# Fitting a nanobody to an AraC/XylS-type domain

The target, an HTH araC/xylS-type domain-containing protein from an unclassified Sphingobacterium: MEIAYNSVKLSAHGVLSRYLTMLLQILGRQIVVDHVAAKQEEDDDKIRSFESLVDSHYAQQRYPSFYAEQLNISINYLNRICRKNRSTSCGTIIRGRILLESERLLYHTFKTVKEIAFELGFENVPYFSTFFKANKGMSPEEFRKNC

The starting binder, a nanobody: QVQLVESGGGLVQPGGSLRLSCAASGSYTLSDLMGWYRQAPGKQRELVAHIFSGGITGYADSVKGRFTISRDNAKNTVYLQMNSLKPEDTAVYYCNEADPERVGGRPQWIPNDDSWGQGTQVTVSS

Predicted complex (target, then binder):
Amino acid sequence: MEIAYNSVKLSAHGVLSRYLTMLLQILGRQIVVDHVAAKQEEDDDKIRSFESLVDSHYAQQRYPSFYAEQLNISINYLNRICRKNRSTSCGTIIRGRILLESERLLYHTFKTVKEIAFELGFENVPYFSTFFKANKGMSPEEFRKNC
Amino acid sequence: QVQLVESGGGLVQPGGSLRLSCAASGSYTLSDLMGWYRQAPGKQRELVAHIFSGGITGYADSVKGRFTISRDNAKNTVYLQMNSLKPEDTAVYYCNEADPERVGGRPQWIPNDDSWGQGTQVTVSS
């Protein structure tokens, strides 16, 4: 009886110890999952802040370094979160915003190519035309004709 | 993570030609600006050519007139035609993204450090 009681008592302590170990393992897995989710949320916030900064500054700031400085992160980290969350580089996002506005102005207004170039912060028309051709495969004048 | 696979390297005599290919695997789409880099033993990796999605290209002075970069967006592939090869062109060649940046007022080209492939060896022996 005492041996049986001791066997039950040791068995109960062994079962309790295994439950404790299992609970700690489950808690540990949940903590890892929560850190991954928090990291993804932080990256989502940074990419949205980047896109907001681009919306505000694309006509004056074409290079990733400005945006990385404003976000207090490296260019490499900014590119990493852009590629992870938007499947493209931060430089491509910046150029894409400028290009989108170029297309809107060419399609929706009677502004000259010169007026559009300077509104978008290009130093001269040749730089704007080269940028536009590099991304669209045709000149701004050709693009407007084909609208 | 992007998987870029370079191919087409080999051993050639001076004055010979090679055509390198770079294919992006899986669902990855090439960036709007891609480039070919090379790295000779003991030297830093350098950009030798770049190409925009619209087809505009640029070249390092050391290869201008001898190398031609092209891309096929439908095949998700970038090419480098190398003609008139010289011993100093001996290197491992890599493709990657090539984003322009200004660091300290100097132009630089920023690759995707998470996308480097194995590269393809080009050896030009006399």
């Amino acid at each position: 009886m005492e041996i049986a009681y001791n066997s039950v008592k040791l068995s109960a302590h062994g079962v309790l110890s295994r439950y404790l170990t299992m609970l700690l393992q489950i808690l540990g897995r949940q903590i890892v999952v929560d850190h991954v989710a928090a990291k993804q949320e932080e990256d989502d916030d940074k990419i949205r802040s980047f896109e907001s900064l681009v919306d505000s500054h694309y006509a004056q700031q074409r290079y990733p370094s400005f945006y990385a400085e404003q976000l207090n992160i490296s260019i490499n980290y900014l590119n990493r979160i852009c590629r992870k969350n938007r499947s493209t580089s931060c430089g491509t996002i910046i150029r894409g915003r400028i290009l989108l506005e170029s297309e809107r102005l060419l399609y929706h207004t009677f502004k000259t190519v010169k007026e559009i170039a300077f509104e978008l912060g290009f130093e001269n028309v040749p730089y704007f035309s080269t940028f536009f051709k590099a991304n669209k495969g045709m000149s701004p004048e050709e693009f407007r004709k084909n609208c | 993570q992007v998987q870029l696979v370079e191919s087409g390297g080999g051993l050639v005599q001076p004055g010979g030609s090679l055509r390198l290919s770079c294919a992006a695997s899986g669902s990855y789409t090439l960036s709007d600006l891609m480039g070919w880099y090379r790295q000779a033993p003991g030297k830093q990796r350098e950009l030798v050519a770049h190409i925009f999605s619209g087809g505009i290209t640029g070249y390092a002075d050391s290869v201008k007139g001898r190398f031609t970069i092209s891309r096929d967006n439908a095949k998700n592939t970038v090419y480098l035609q190398m003609n008139s090869l010289k011993p100093e062109d001996t290197a491992v060649y890599y493709c990657n993204e090539a984003d322009p940046e200004r660091v300290g007022g100097r132009p630089q080209w920023i690759p995707n450090d998470d996308s480097w492939g194995q590269g393809t060896q080009v050896t030009v022996s006399s």

The site combines basic side chains (Arg80, Arg83, Arg95), polar ones (Ser65, Asn76, Asn79, Thr92), the ring of Tyr63 and a helical stretch around Ala134 and Asn135. Residues are numbered sequentially along each chain, without an antibody numbering scheme.

All structures and binding outcomes here come from computation, and none from experiment. Each step mutates the template, meaning the best design so far.

## CDR3 near the target's Tyr63, Ser65 and Asn79

What does P100L do to binding? It weakens predicted binding, so the template stays. Pro100 in CDR3 grazes the target's Tyr63, Pro64 and Arg95, whereas leucine settles against Tyr63 alone. Proline restricts the backbone, and that stiffness may be worth more than the closer contact.

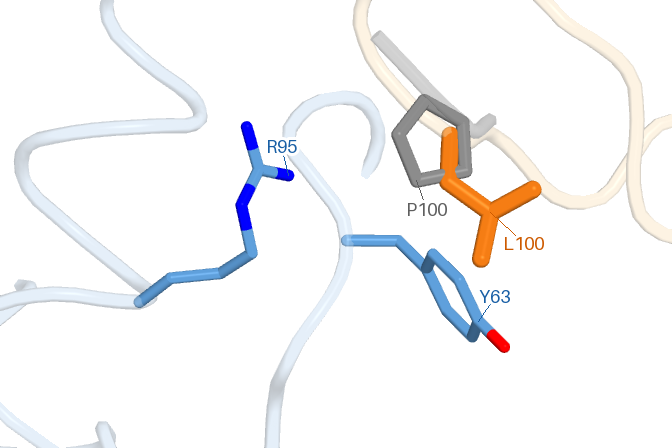
P100L beside the target's Tyr63 and Arg95, with the old side chain gray, the new one orange and target residues blue. The close-ups each come from a single predicted structure, whose polar contacts are dashed; the text counts only contacts that most of the models share.

Will E101I let the binder engage the target more strongly? No, far less strongly in the prediction. Glu101 rests against the target's Tyr63 and Ser65, hydrogen bonding to the serine's backbone and side chain. Isoleucine's side chain cannot make those bonds, which may be why the variant cannot be placed reliably on the target.

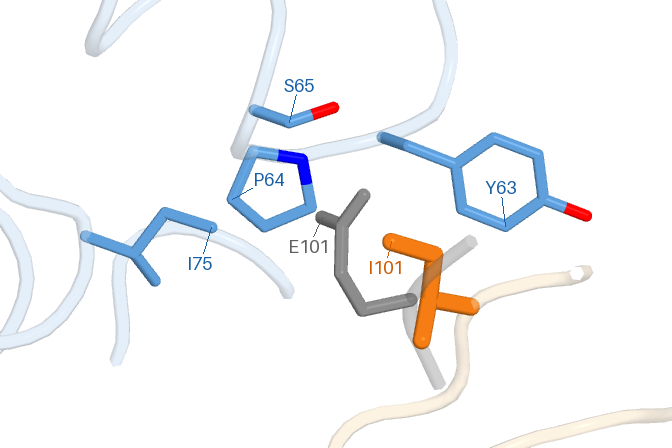
E101I laid onto the earlier design's pose, with the target's Tyr63, Pro64, Ser65 and Ile75.

What happens to binding in the I110E variant? It is predicted to go down. Ile110 brushes the target's Asn79, while glutamate finds no lasting partner. The binder's Asp99 also loses its hydrogen bond to the target's Ser89, suggesting that the new charge disturbs other parts of CDR3.

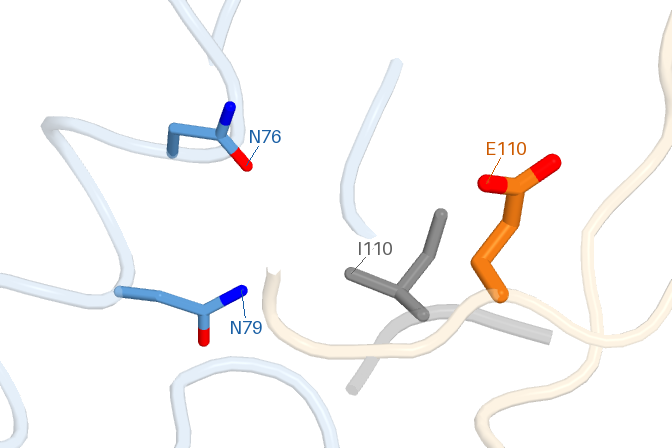
I110E near the target's Asn76 and Asn79.

## The loops facing the target's arginines and Ala134

Does Y28F/F52W/P107E render the binder less effective? No, it is modelled as more effective and becomes the template. In CDR1, Phe28 leans on the target's Arg83, where tyrosine had no stable contact. In CDR2, Trp52 keeps phenylalanine's contact with the target's Ala134, and its larger ring also reaches Arg95 and Asn135. In CDR3, Glu107 skims the target's Tyr63, where proline had no regular partner.

Elsewhere, the binder's Ile56 meets the target's Lys133, and the binder's Arg102 hydrogen bonds to Tyr63. Broader aromatic packing plausibly helps, but the mutations arrive together, so none can take the credit.

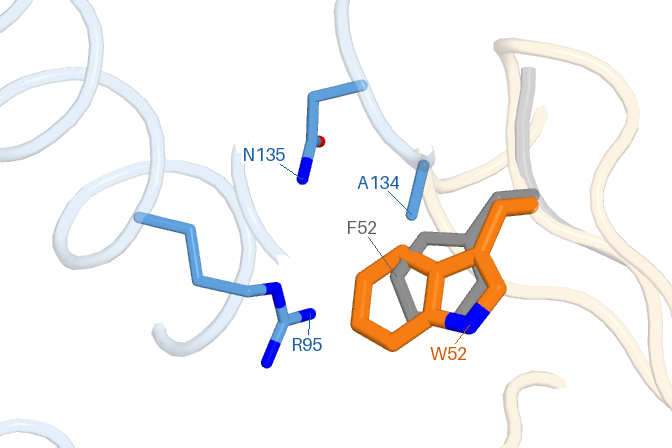
F52W with the target's Arg95, Ala134 and Asn135.

What does D114Q do to binding? Nothing notable; computed binding holds steady, and the template keeps aspartate. Asp114 in CDR3 forms a salt bridge with the target's Arg80, while neutral glutamine simply lies against it. This charge pair appears dispensable.

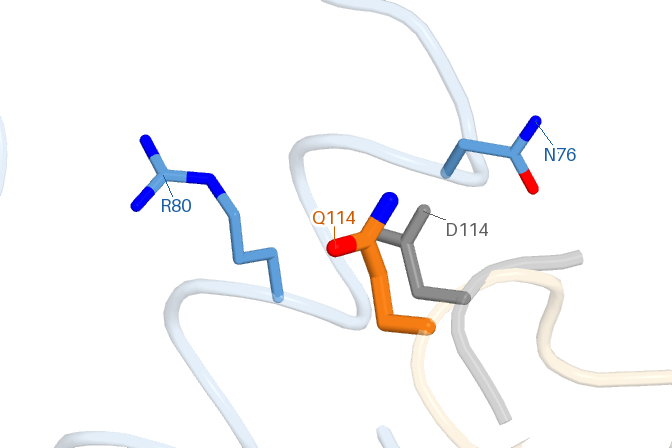
D114Q beside the target's Asn76 and Arg80.

Will N112Q give a stronger hold on the target? No, the predicted hold is about the same, and the mutation is left behind. Asn112 in CDR3 only just reaches the target's Asn79 and Arg83. The longer glutamine packs against and hydrogen bonds to both, and the binder's Asp99 meets the target's Pro64. Such surface bonds may merely replace bonds to water.

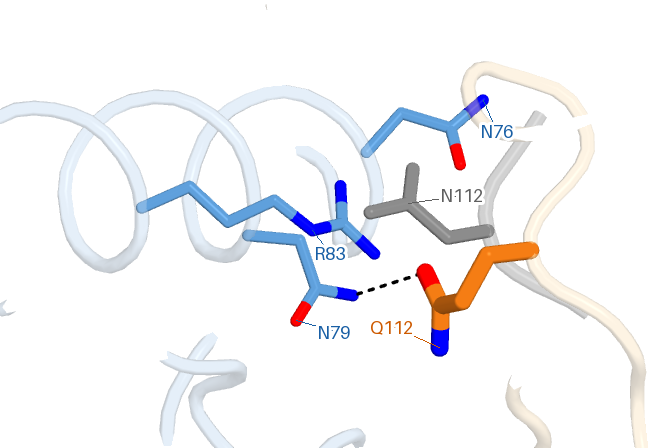
N112Q with the target's Asn76, Asn79 and Arg83.

What happens to binding in the S53M variant? It is expected to stay put, so serine remains. Ser53 in CDR2 lightly touches the target's Ala134 and Asn135, and methionine only grazes Ala134. The extra hydrophobic length seems to find nothing to fill.

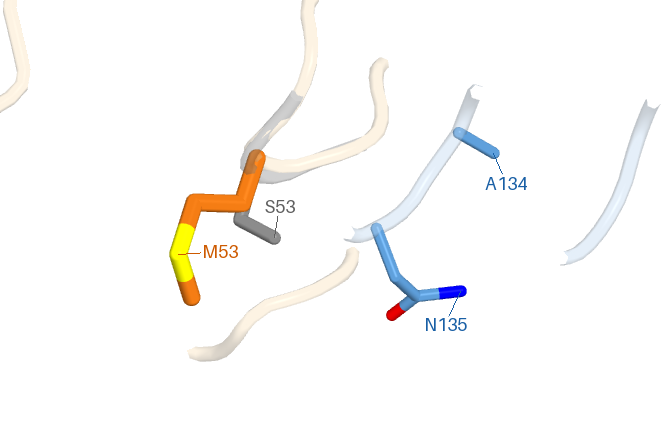
S53M near the target's Ala134 and Asn135.

Does D113H make the binder less effective? No, it is equally effective in the model, and the template is unchanged. Asp113 in CDR3 sits against the target's Asn76 and hydrogen bonds to it. Histidine keeps the contact without the bond, which suggests that the bond contributes little.

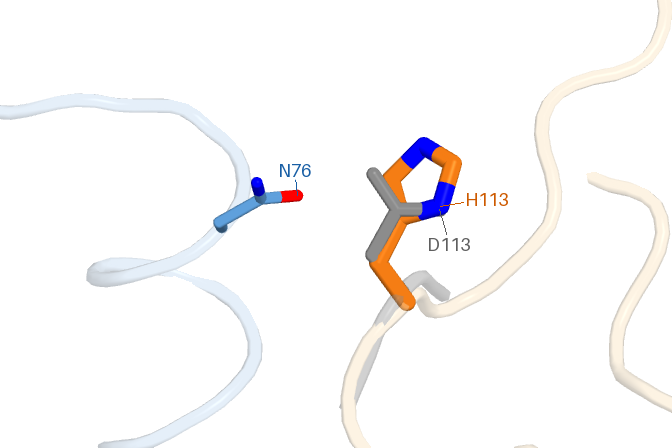
D113H beside the target's Asn76.

What does F28Y/S53P/N112L do to binding? It weakens modelled binding and is set aside. Tyr28 rests on the target's Arg83 as phenylalanine does. Pro53 and Leu112 turn glancing contacts into packing against the target's Asn135 and Asn79, respectively. However, the binder's Arg102 now lies near the target's Arg62. Repulsion between them, or proline strain in CDR2, could contribute, though this step cannot separate the causes.

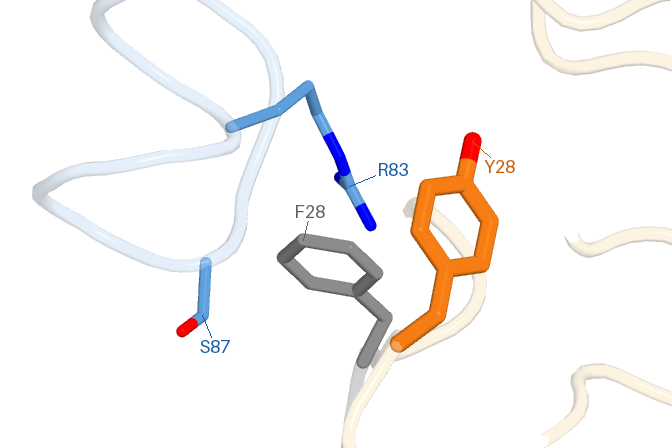
F28Y with the target's Arg83 and Ser87.

Will S53N let the binder engage more strongly? No, about as strongly by computation, and serine stays again. Asparagine skims the target's Ala134 and Asn135 just as serine does. Together with the methionine result, this points to a fairly tolerant position.

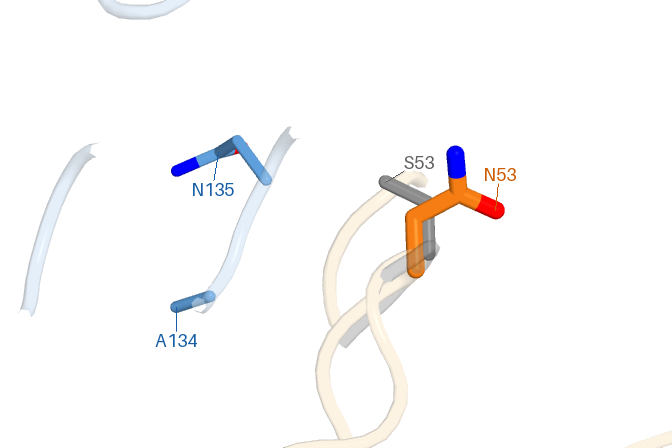
S53N near the target's Ala134 and Asn135.

What happens to binding with A98L? It is predicted to go up, and this variant becomes the template. Ala98 in CDR3 has no consistent target contact, and leucine only brushes the target's Arg95.

The larger changes lie elsewhere. The binder's Thr29 gains a backbone-to-backbone hydrogen bond with the target's Ser87, its Ser53 bonds to the target's Asn135, and its Pro100 packs against Arg95, although its Arg102 loses the bond to Tyr63. Leucine may therefore act indirectly, by shaping how the loops sit.

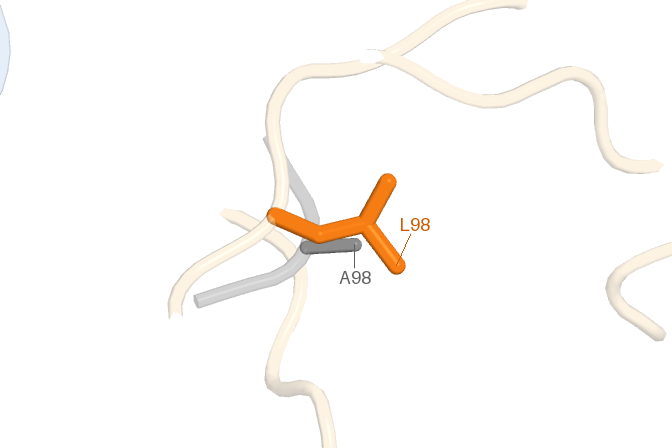
A98L, with no target residue close enough to be drawn.

Does F28Q/W52V/P100L render the binder less effective? Yes, far less effective in the prediction. Gln28 keeps phenylalanine's contact with the target's Arg83, adds hydrogen bonds to it and reaches Ser87. Val52, like tryptophan, touches the target's Ala134, and Leu100 trades proline's contact with the target's Arg95 for Tyr63.

The binder's Gln1, Ser31 and Leu33 pick up the target's Arg80, Thr92 and Arg95, respectively, while its Ile56 loses Lys133. These contacts do not explain so large a drop. Losing the aromatic rings may matter, and P100L is already unfavorable alone in the starting design.

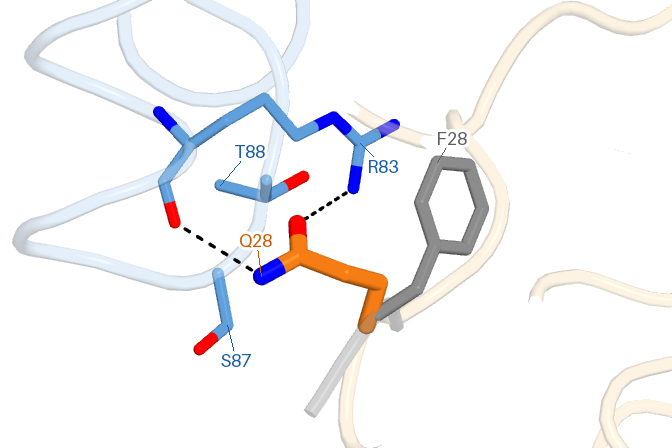
F28Q with the target's Arg83, Ser87 and Thr88.

## Main chain and side chains in CDR2 and CDR1

What does I56G do to binding? It strengthens predicted binding and joins the template. Ile56 in CDR2 lies against the target's Lys133 and Ala134. With that side chain gone, the backbones of Gly56 and neighboring Gly55 hydrogen bond to the backbone of Ala134. The binder's Trp52 also regains the target's Asn135, and its Pro100 shifts from Arg95 to Tyr63. Small, flexible glycine probably lets the loop fit more closely around the helix.

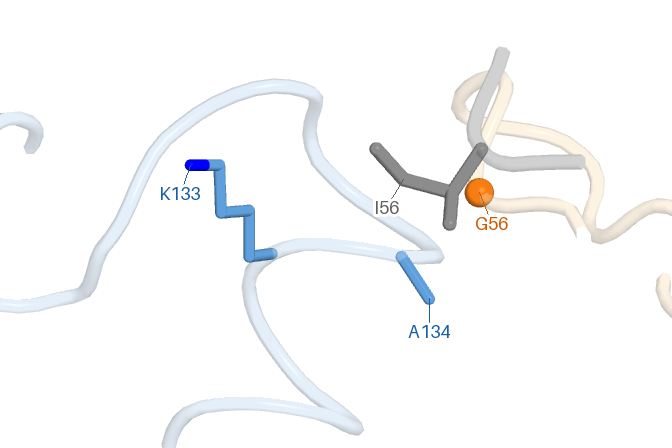
I56G beside the target's Lys133 and Ala134.

Will T29I tighten the binder's grip? No, the computed grip is about the same, so threonine stays. Both residues at this CDR1 position use their backbone to hydrogen bond to the target's Arg83 and Ser87. Isoleucine loses only the hydroxyl's bond to the Ser87 backbone, suggesting that the main chain matters more here.

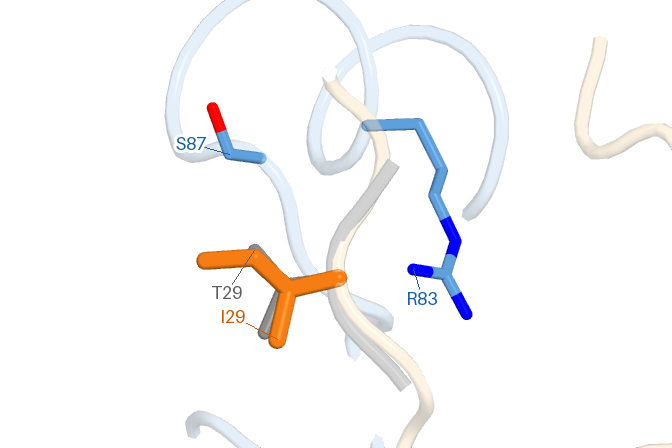
T29I with the target's Arg83 and Ser87.

What happens to binding in the D32R variant? It is predicted to fall sharply. Asp32 in CDR1 nestles against the target's Thr92, hydrogen bonds to it and forms a salt bridge with Arg95. With arginine, no dependable bound arrangement emerges, plausibly because a long, positive side chain now confronts another positive charge.

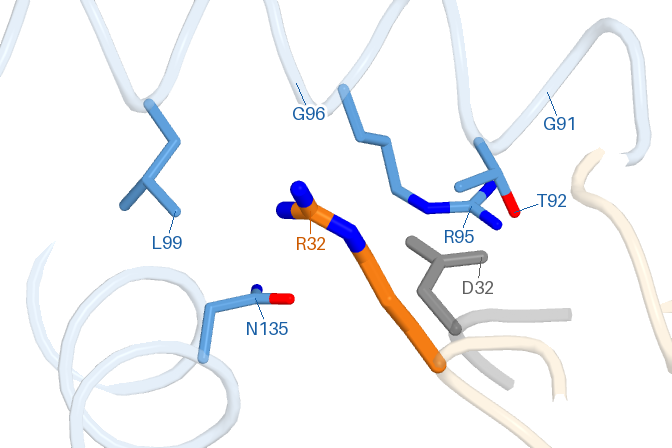
D32R with the target's Gly91, Thr92, Arg95, Gly96, Leu99 and Asn135.

## The whole interface

The best design carries Y28F/F52W/I56G/A98L/P107E. Its interface is modelled with confidence, and its predicted binding is far better than the starting nanobody's.

Its sequence: QVQLVESGGGLVQPGGSLRLSCAASGSFTLSDLMGWYRQAPGKQRELVAHIWSGGGTGYADSVKGRFTISRDNAKNTVYLQMNSLKPEDTAVYYCNELDPERVGGREQWIPNDDSWGQGTQVTVSS

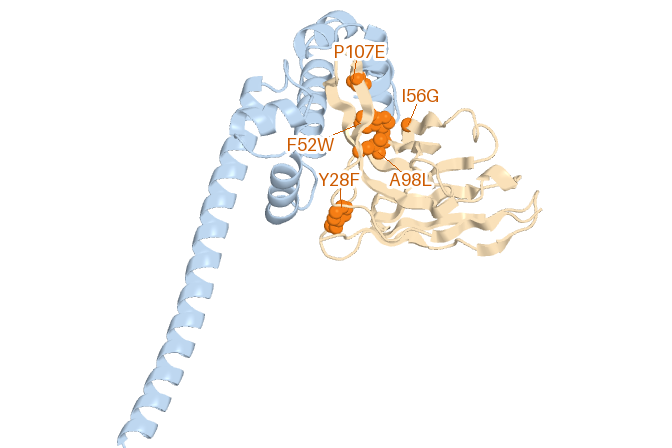
The final complex, with the target pale blue, the binder pale orange and side chains that differ from the start as orange spheres.

The predictions favor acidic side chains at the binder's positions 32 and 101: Asp32 against the target's Thr92 and Arg95, and Glu101 against its Ser65. The binder's Glu97 and Asp99 also pair with the target's Arg83 and Arg95, though neither is tested by mutation. Aromatic Phe28 and Trp52 are favored as a group with Glu107, which ends up hydrogen bonded to the target's Tyr63 and Tyr127.

Loop shape appears to count too. The models prefer glycine at binder position 56, where the backbone meets the target's Ala134, along with leucine at 98 and proline at 100. The single mutations tried at 29, 53 and 112 to 114 change little, even when hydrogen bonds come or go.

The predictions argue against arginine at 32, isoleucine at 101, leucine at 100 and glutamate at 110. They favor keeping the acidic anchors while letting the loops settle closely onto the target's helices.